# An antibody against a RinA family regulator

The surface our antibody covered was mostly helical, with a hydrophobic patch at one side, polar and acidic residues across the middle, and a helix end at the other side. It belonged to a RinA family phage transcriptional regulator from Weissella paramesenteroides. Every structure and binding effect you will meet here was inferred by computation, not observed.

Target: MTSKETATVAAWLRRYPELDVEIKRTEFELMVKRNETDENIGGGRMQNNNTHAFESTVIKVADDKKLNTLTHNQKTIRRMVGRESDEMQTLINELYFKRHTQETMVSLAIKFGVSRALLFRQRNAFFKRLYKRLLTEE

Starting Fv: VH: EVKLVESGGGLVQPGGSLTLSCATSGFSISDARMYWVRQTPEKRLEWVAYIFTDSNLTYYSDAVKGRFTISRDNAKNTLFLQMSRLKSEDTAVYYCARREYSLRDYWGQGTSVTVSS VL: DVVMTQTPLSLPVSLGDQASISCRSSQSLQNSIGTAYLHWYLQKPGQSPKLLIYKASNRDSGVPDRFSGSGSGTDFTLKISRVEAEDLGVYFCSQSYIIPPVTFGGGTKLEIK

A model of the two together, with the target as the first chain:
Amino acid sequence: MTSKETATVAAWLRRYPELDVEIKRTEFELMVKRNETDENIGGGRMQNNNTHAFESTVIKVADDKKLNTLTHNQKTIRRMVGRESDEMQTLINELYFKRHTQETMVSLAIKFGVSRALLFRQRNAFFKRLYKRLLTEE
Amino acid sequence: EVKLVESGGGLVQPGGSLTLSCATSGFSISDARMYWVRQTPEKRLEWVAYIFTDSNLTYYSDAVKGRFTISRDNAKNTLFLQMSRLKSEDTAVYYCARREYSLRDYWGQGTSVTVSS
Amino acid sequence: DVVMTQTPLSLPVSLGDQASISCRSSQSLQNSIGTAYLHWYLQKPGQSPKLLIYKASNRDSGVPDRFSGSGSGTDFTLKISRVEAEDLGVYFCSQSYIIPPVTFGGGTKLEIK
């Protein structure tokens, strides 16, 4: 697993606690944009404006893709973390979900009674599985 | 079937020593996080000591740190609690328990320790 | 250490009544995906404590469905829909969020009026 892929997973996990808010904001923005587009399309006397309809369609598709990515990754993270052992759930919650943690990989390894190397391997294995299921940008 | 049986309790004078044993079966103690919990005469439950699968990793409550030692013999599937410099506050029923982080604590039936002059 | 506060300390009931026991923790026991590390034990007279409910709402094997657990964050409730004689004893809540240490509530004695 590359360092770029590891960083991508870490970024999504740190983003996870804010995803509910991001999704609701995106849904509201889409609602506002639809109302504006509907008013423009329905209100114009000159209707054969392919440029305006095209721009409205492109904005909707881009915004739908963003919403789809956010909701998919939220559901994926919830499902996949929830299937992990309690040690892994605690690790992800303490080191990635929390803004202000007092724990480190070292402190958790001590509390879980495992070597640091084993705990890093377990975390990396989970990151590899999660990366395969996340929608990532290309 | 998971089974834990404590033994070694009794009446001890203040300042005395006692070693509790916990015989286990139905699982390998080497793969388990084990601990001792005690129940005071007032019926409060208090953790005492933990030992993890690495025998060098142990934890003690502040009330017993420096006086009690948790250990195990993996070949005999047996957990121990060596208690020294006993105080009246140590009077309790002592339970050994298998701690699964995922929540299925299995407790023994307990062994009674009374510290009184 | 996480402090666990149970109420009431004593709960007298008649057989067939509903019973409700509260447990409050000094910090959240719930992670961001919704897993709560709060557990309930029943200690019947003359017995050791036995697991009843784990992770706030899951009944252990063989526990009747008249027992239900609920709650999140720092506030948790155990309910018994129809109290039977075999339900009498002391109920403890416990947390295992990050151990050591496990900590326990002070107990609630369910007893006949």
């Amino acid at each position: 697993m590359t360092s770029k892929e590891t960083a991508t997973v870490a970024a999504w996990l740190r983003r996870y606690p804010e995803l509910d808010v991001e999704i609701k904001r995106t849904e509201f923005e889409l609602m506002v944009k639809r109302n504006e587009t509907d008013e423009n399309i329905g209100g114009g006397r000159m209707q054969n404006n392919n440029t305006h309809a095209f721009e409205s369609t492109v904005i909707k598709v881009a915004d739908d893709k963003k919403l789809n990515t956010l909701t998919h990754n939220q559901k994926t993270i919830r499902r996949m973390v929830g299937r992990e052992s309690d040690e892994m759930q605690t690790l992800i919650n303490e080191l990635y979900f929390k803004r202000h943690t007092q724990e480190t990989m070292v402190s958790l390894a001590i509390k879980f009674g495992v070597s640091r190397a084993l705990l890093f391997r377990q975390r990396n294995a989970f990151f590899k599985r999660l990366y395969k299921r996340l929608l990532t940008e290309e | 079937e998971v089974k834990l049986v404590e033994s070694g309790g009794g009446l001890v004078q203040p300042g005395g020593s006692l070693t509790l044993s916990c015989a286990t079966s139905g699982f390998s103690i080497s793969d388990a996080r084990m601990y001792w919990v005690r129940q005071t005469p007032e019926k409060r439950l208090e953790w005492v000591a933990y030992i993890f699968t690495d025998s060098n990793l142990t934890y003690y409550s502040d009330a017993v740190k420096g006086r009690f030692t948790i250990s195990r013999d993996n070949a005999k599937n047996t957990l121990f609690l060596q208690m020294s410099r006993l105080k009246s506050e140590d009077t309790a029923v002592y339970y050994c328990a298998r701690r699964e982080y995922s929540l299925r604590d299995y407790w023994g039936q307990g062994t009674s320790v009374t510290v009184s002059s | 250490d996480v402090v666990m506060t149970q109420t009431p300390l004593s709960l007298p009931v008649s057989l067939g009544d509903q019973a409700s026991i509260s447990c409050r923790s000094s910090q959240s026991l719930q992670n961001s995906i919704g897993t709560a590390y709060l557990h309930w034990y029943l200690q019947k007279p003359g017995q050791s404590p036995k697991l009843l409910i784990y992770k706030a709402s899951n009944r252990d094997s063989g526990v009747p469905d008249r027992f239900s657990g609920s709650g999140s964050g720092t506030d948790f409730t155990l309910k018994i829909s129809r109290v039977e004689a075999e339900d009498l004893g002391v109920y403890f809540c416990s947390q295992s969020y990050i151990i050591p240490p496990v900590t326990f509530g002070g107990g609630t004695k369910l007893e006949i009026k």

Numbering ran sequentially along each chain. At the start, the light CDR1 loop spanned the target's hydrophobic patch and Gln89, light CDR3 sat by target Glu94, and heavy CDR2 covered target Ile110 to Gly113. Each mutant was made from, and compared with, the best design so far, which we will call the template.

## The helix end and the polar middle

We began with heavy Phe52 to Tyr, and the predicted effect was positive. The ring still lay against target Lys111, Phe112 and Gly113, but now added a hydrogen bond to the Lys111 backbone, presumably through its hydroxyl. This mutant became the template.

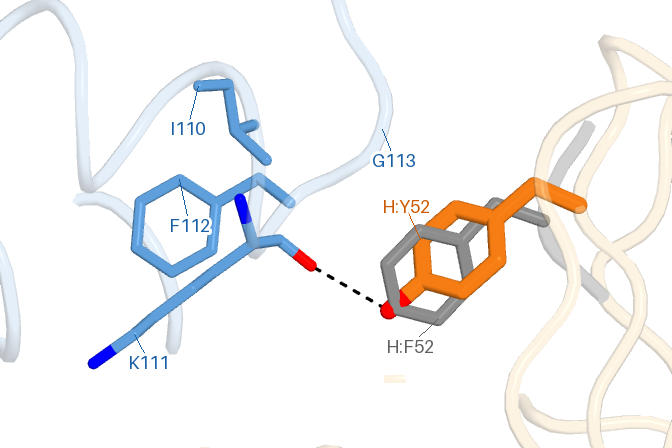
Heavy Phe52 to Tyr beside target Ile110 to Gly113, with the old side chain gray, the new one orange and the target blue. These views use one predicted model apiece and draw its polar contacts as dashes; a bond that most other predictions lack is treated as absent in the text.

Heavy Ser102 to Asn with light Asn31 to Gly was predicted to be strongly deleterious. Ser102 had only grazed target Asp86, whereas Asn31 had hydrogen-bonded to target Gln89 and leaned on Asn93. Glycine offers no side chain for that job, but the mutant could not be placed reliably, and neither edit was isolated.

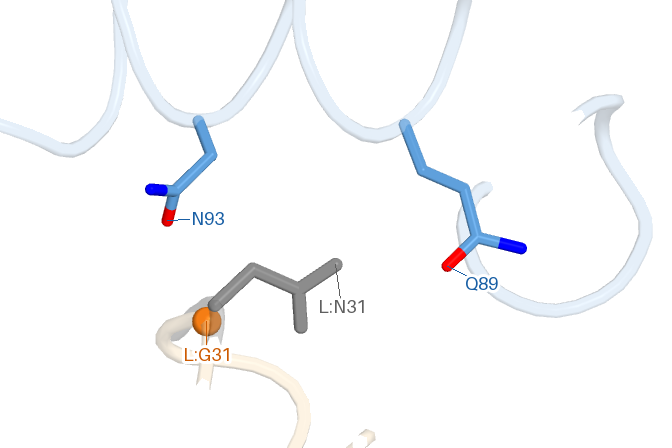
Light Asn31 to Gly, with target Gln89 and Asn93.

For light Ser32 to Asp, the predicted effect was strongly negative. Serine had touched target Tyr16 and Phe97 and hydrogen-bonded to Asn93. No trustworthy pose emerged, though a charge may be poorly tolerated against those rings.

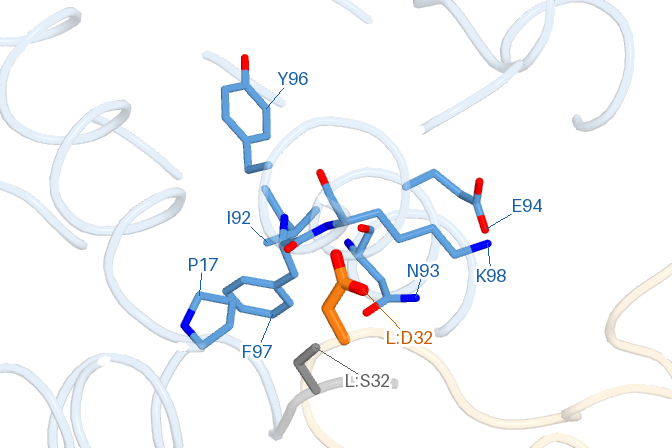
Light Ser32 to Asp, laid onto the template's pose near target Asn93, Glu94 and Phe97.

Heavy Tyr52 to Gln with heavy Tyr101 to Lys was predicted to be neutral, so the template stayed. Glutamine gave up target Lys111 but hydrogen-bonded to the Phe112 backbone, still touching Phe112 and Gly113. Tyr101 had rested on target Glu87, while lysine merely brushed Asp86. One backbone bond may have substituted for another, although the edits could also have offset each other.

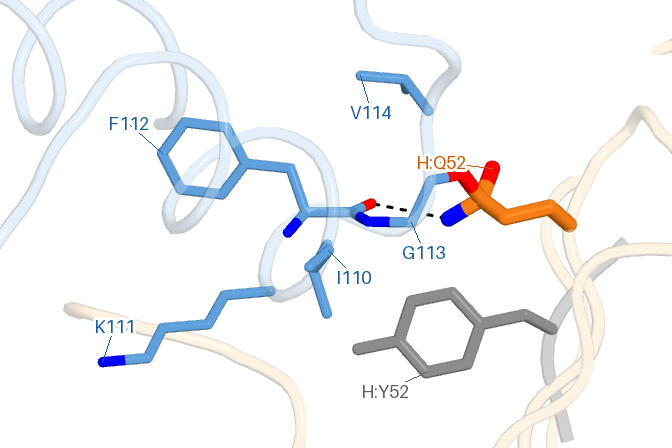
Heavy Tyr52 to Gln, with target Lys111, Phe112 and Gly113.

## Light CDR1 and heavy CDR2

Light Thr35 to Gln had a large negative predicted effect. Threonine had sat against target Gln89 and hydrogen-bonded to it. Glutamine can form such bonds too, so perhaps it was too long, but there was no dependable model to check.

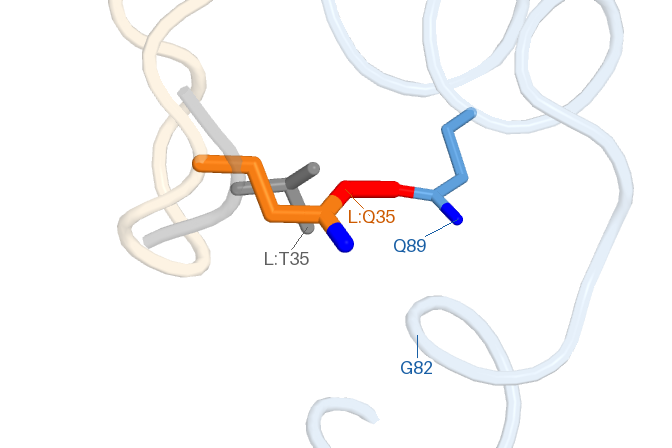
Light Thr35 to Gln, with target Gly82 and Gln89.

Together, heavy Tyr52 to Trp and light Ile33 to Tyr were predicted to be highly deleterious. Tyr52 had held the target's helix end, and Ile33 had nestled among target Tyr16, Arg78, Val81 and Phe97. Either larger ring might have crowded its site, and the uncertain pose could not tell us which.

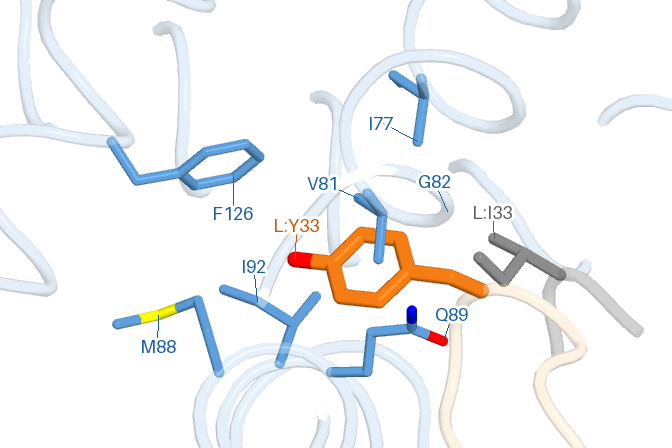
Light Ile33 to Tyr, laid onto the template's pose near target Val81, Gln89 and Ile92.

With light Tyr37 to Val, the predicted effect was sharply negative. Tyrosine had lain on target Asp86 and hydrogen-bonded to Gln89. The mutant found no convincing placement, plausibly because valine is short and has no polar tip.

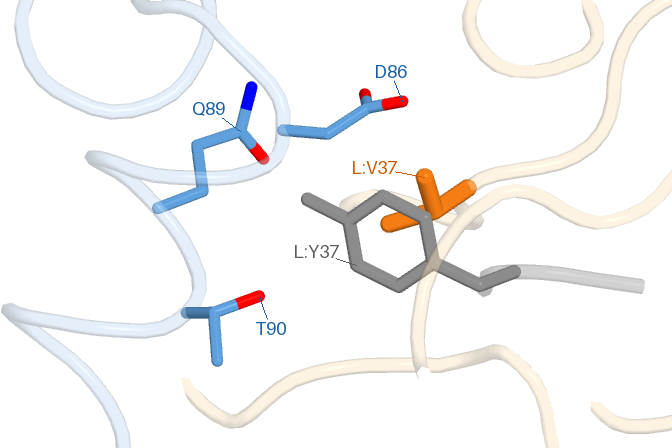
Light Tyr37 to Val, with target Asp86, Gln89 and Thr90.

Heavy Tyr52 to Val, made alone, was predicted to be severely deleterious. Valine touched only target Gly113, losing Phe112 and the Lys111 bond, and a new contact between light Pro100 and target Lys111 did not compensate. This position seemed to need the reach that phenylalanine, tyrosine and glutamine shared.

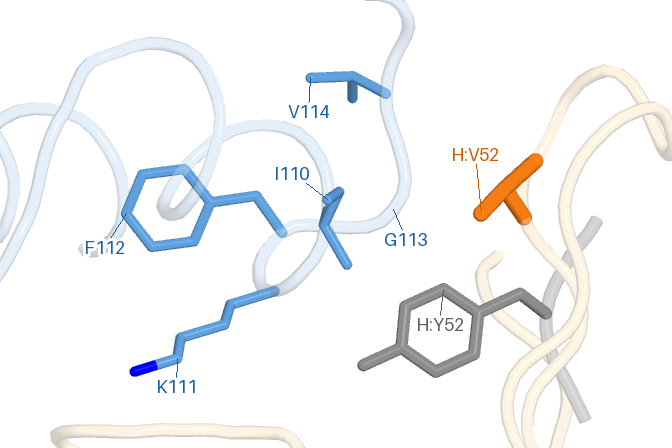
Heavy Tyr52 to Val, with target Lys111, Phe112 and Gly113.

## Around target Asn93 and Phe97

The predicted effect of light Tyr97 to Asn was negative. Tyrosine had rested on target Thr90 and Glu94 and hydrogen-bonded to Thr90, Asn93 and Glu94. Asparagine, probably too short, held no lasting contact. Light Ile98 also traded target Lys111 for Asp86, Glu87 and Phe112, and light Tyr37 lost its bond to target Gln89.

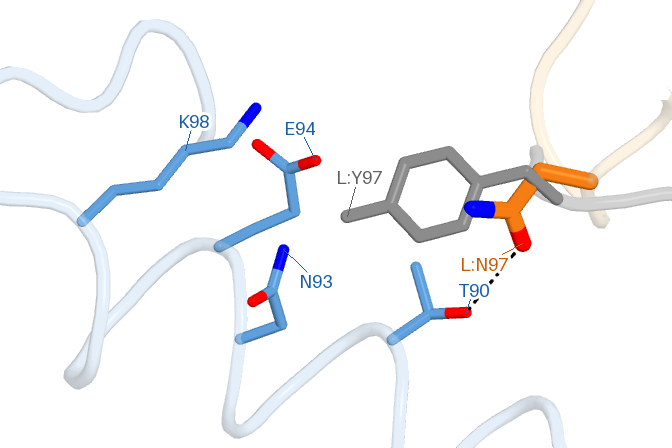
Light Tyr97 to Asn, with target Thr90, Asn93 and Glu94.

Heavy Ser102 to Gly with light Ser32 to Phe was predicted to be beneficial, and both edits entered the template. Glycine, like serine, hardly met target Asp86. Phenylalanine gave up serine's side-chain bond to target Asn93 but kept the backbone one, and spread from Tyr16 and Phe97 onto Pro17 and Lys98. That broader packing was a plausible explanation, though the edits were not tested separately.

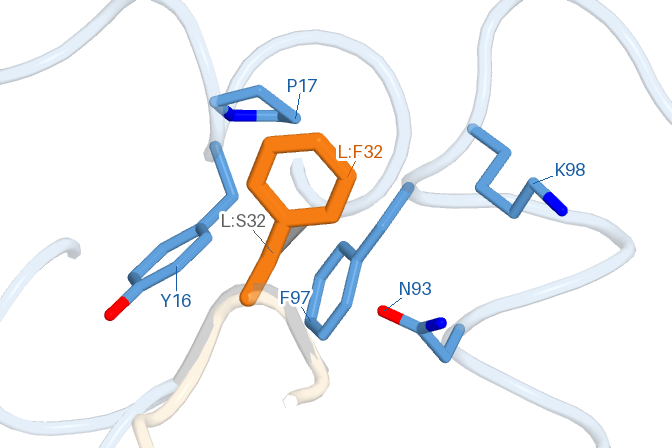
Light Ser32 to Phe, with target Tyr16, Pro17, Phe97 and Lys98.

Light Ile33 to Gly gave a strongly negative predicted effect. It removed the side chain that had sat among target Tyr16, Arg78, Val81 and Phe97. No reliable pose resulted, and an empty hydrophobic site and a floppier loop were both possible causes.

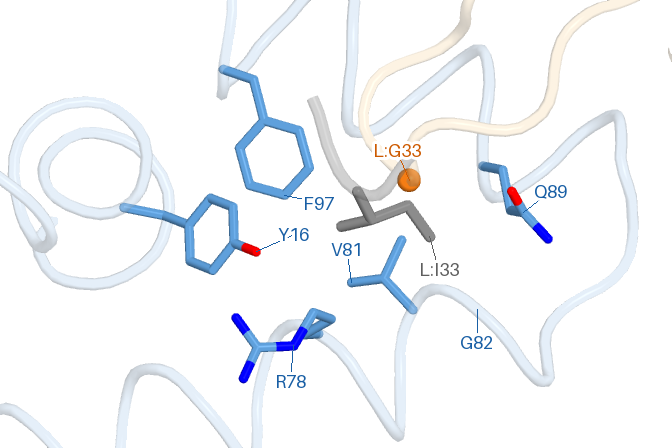
Light Ile33 to Gly, laid onto the template's pose near target Tyr16, Arg78, Val81 and Phe97.

Light Asn31 to His was predicted to be deleterious. Histidine touched target Gln89, Thr90 and Asn93, but its hydrogen bond went to Thr90 instead of Gln89, and light Tyr97 lost its packing on target Thr90. The ring may have gained contacts at its neighbour's expense.

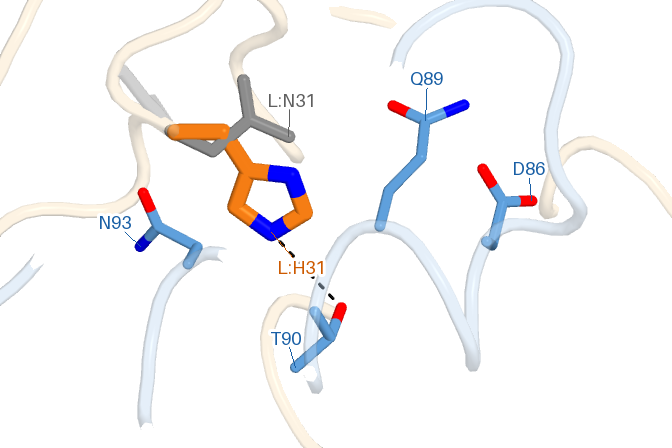
Light Asn31 to His, with target Gln89, Thr90 and Asn93.

## Light CDR3 and the neighbouring loops

For light Tyr97 to Phe, the predicted effect was large and negative. Without the hydroxyl, the bonds to target Asn93 and Glu94 vanished, and the ring only skimmed Asn93. Light Ile98 lost target Glu103 and Lys111, and heavy Leu57 lost target Gly113. Recalling asparagine here, we could infer that both length and a polar tip mattered.

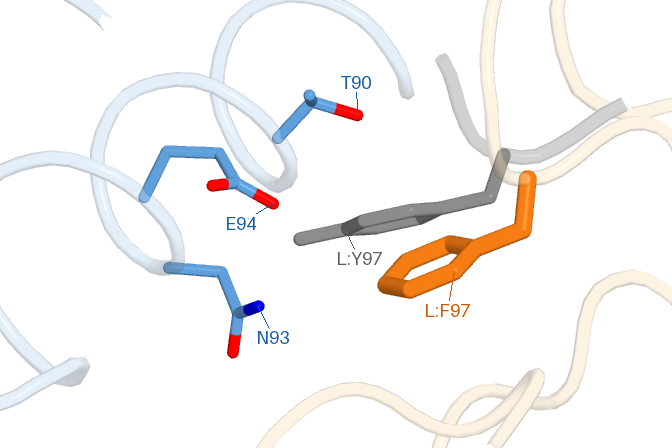
Light Tyr97 to Phe, with target Thr90, Asn93 and Glu94.

Light Ile33 to Val with light Ile98 to Val was predicted to be very deleterious. Val33 kept all of isoleucine's partners, while Val98 lost its hold on target Thr90, Glu94, Glu103 and Lys111. Other contacts shifted, including a new bond from heavy Thr53 to the target Gly113 backbone. The pattern pointed toward position 98 without proving it.

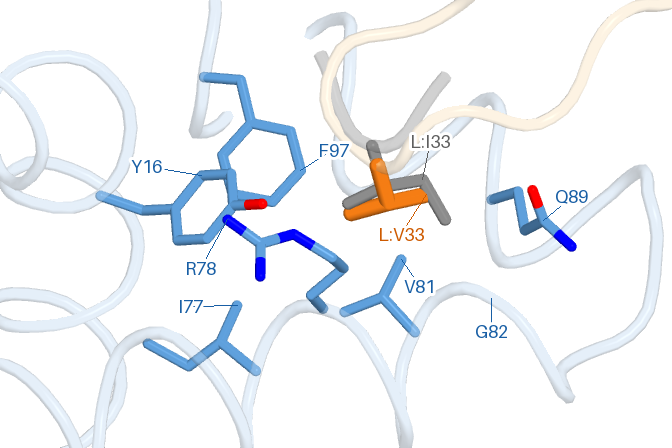
Light Ile33 to Val, with target Tyr16, Arg78, Val81 and Phe97.

Light Phe32 to Asn had a negative predicted effect. Asparagine added a side-chain hydrogen bond to target Asn93 and kept Phe97, but lost Tyr16, Pro17 and Lys98. Broad packing appeared to be worth more here than the extra bond.

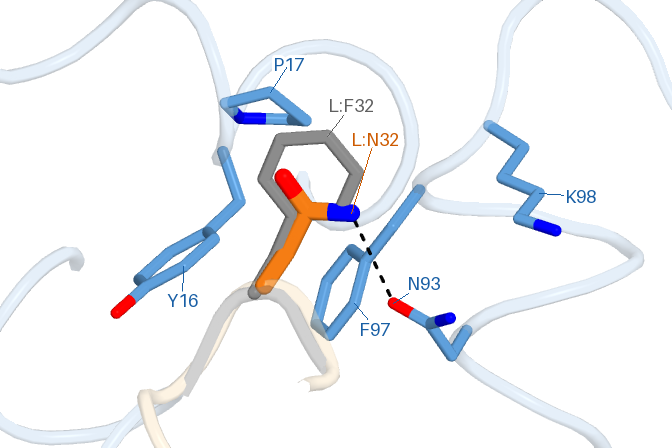
Light Phe32 to Asn, with target Tyr16, Pro17, Asn93, Phe97 and Lys98.

Light Lys55 to Ile with light Ile98 to Gly was predicted to be strongly deleterious. The pair removed both the charge that had bridged to target Asp86 and the side chain that had reached from target Thr90 to Lys111. The pose was unresolved, and either loss could have been responsible.

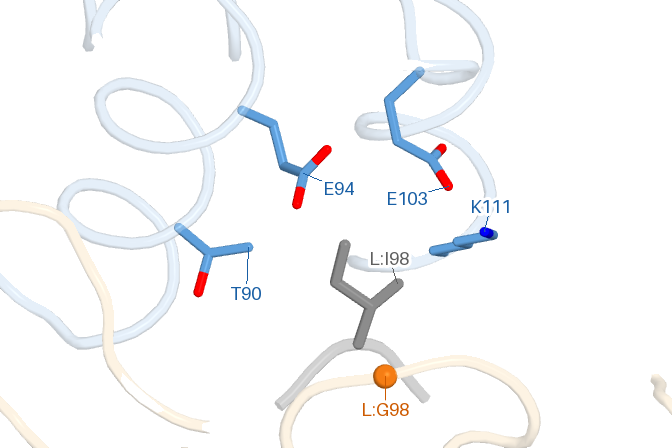
Light Ile98 to Gly, laid onto the template's pose near target Thr90, Glu94, Glu103 and Lys111.

## The whole interface

The best design carried heavy Tyr52, heavy Gly102 and light Phe32. Its predicted binding was far better than that of the start, with moderate confidence in the modelled interface.

Final Fv: VH: EVKLVESGGGLVQPGGSLTLSCATSGFSISDARMYWVRQTPEKRLEWVAYIYTDSNLTYYSDAVKGRFTISRDNAKNTLFLQMSRLKSEDTAVYYCARREYGLRDYWGQGTSVTVSS VL: DVVMTQTPLSLPVSLGDQASISCRSSQSLQNFIGTAYLHWYLQKPGQSPKLLIYKASNRDSGVPDRFSGSGSGTDFTLKISRVEAEDLGVYFCSQSYIIPPVTFGGGTKLEIK

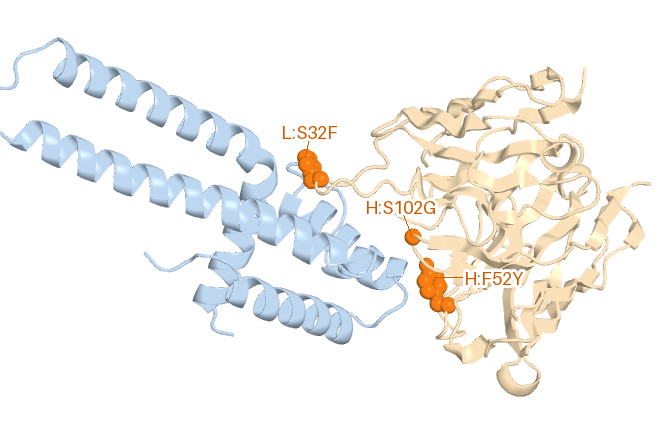
The final complex, with the target pale blue, the binder pale orange and side chains that differ from the start as orange spheres.

So what did this target want? On its hydrophobic patch around Tyr16 and Phe97, the predictions favored an aromatic ring at light 32 and a branched aliphatic residue at light 33. Across its polar middle, they favored keeping light Asn31, Thr35 and Tyr37 for target Gln89, and light Tyr97 for target Asn93 and Glu94, with light Ile98 alongside. At the helix end, they favored a heavy 52 side chain able to reach and hydrogen-bond to the backbone, as tyrosine did. Salt bridges from heavy Arg33 to target Glu87 and light Lys55 to target Asp86 persisted, though neither was tested alone.

The predictions argued against an acid at light 32, bulkier residues at light 31 or 35, stripping the side chain from light 33, shortening heavy 52 to valine, and giving up the tyrosine at light 37 or 97.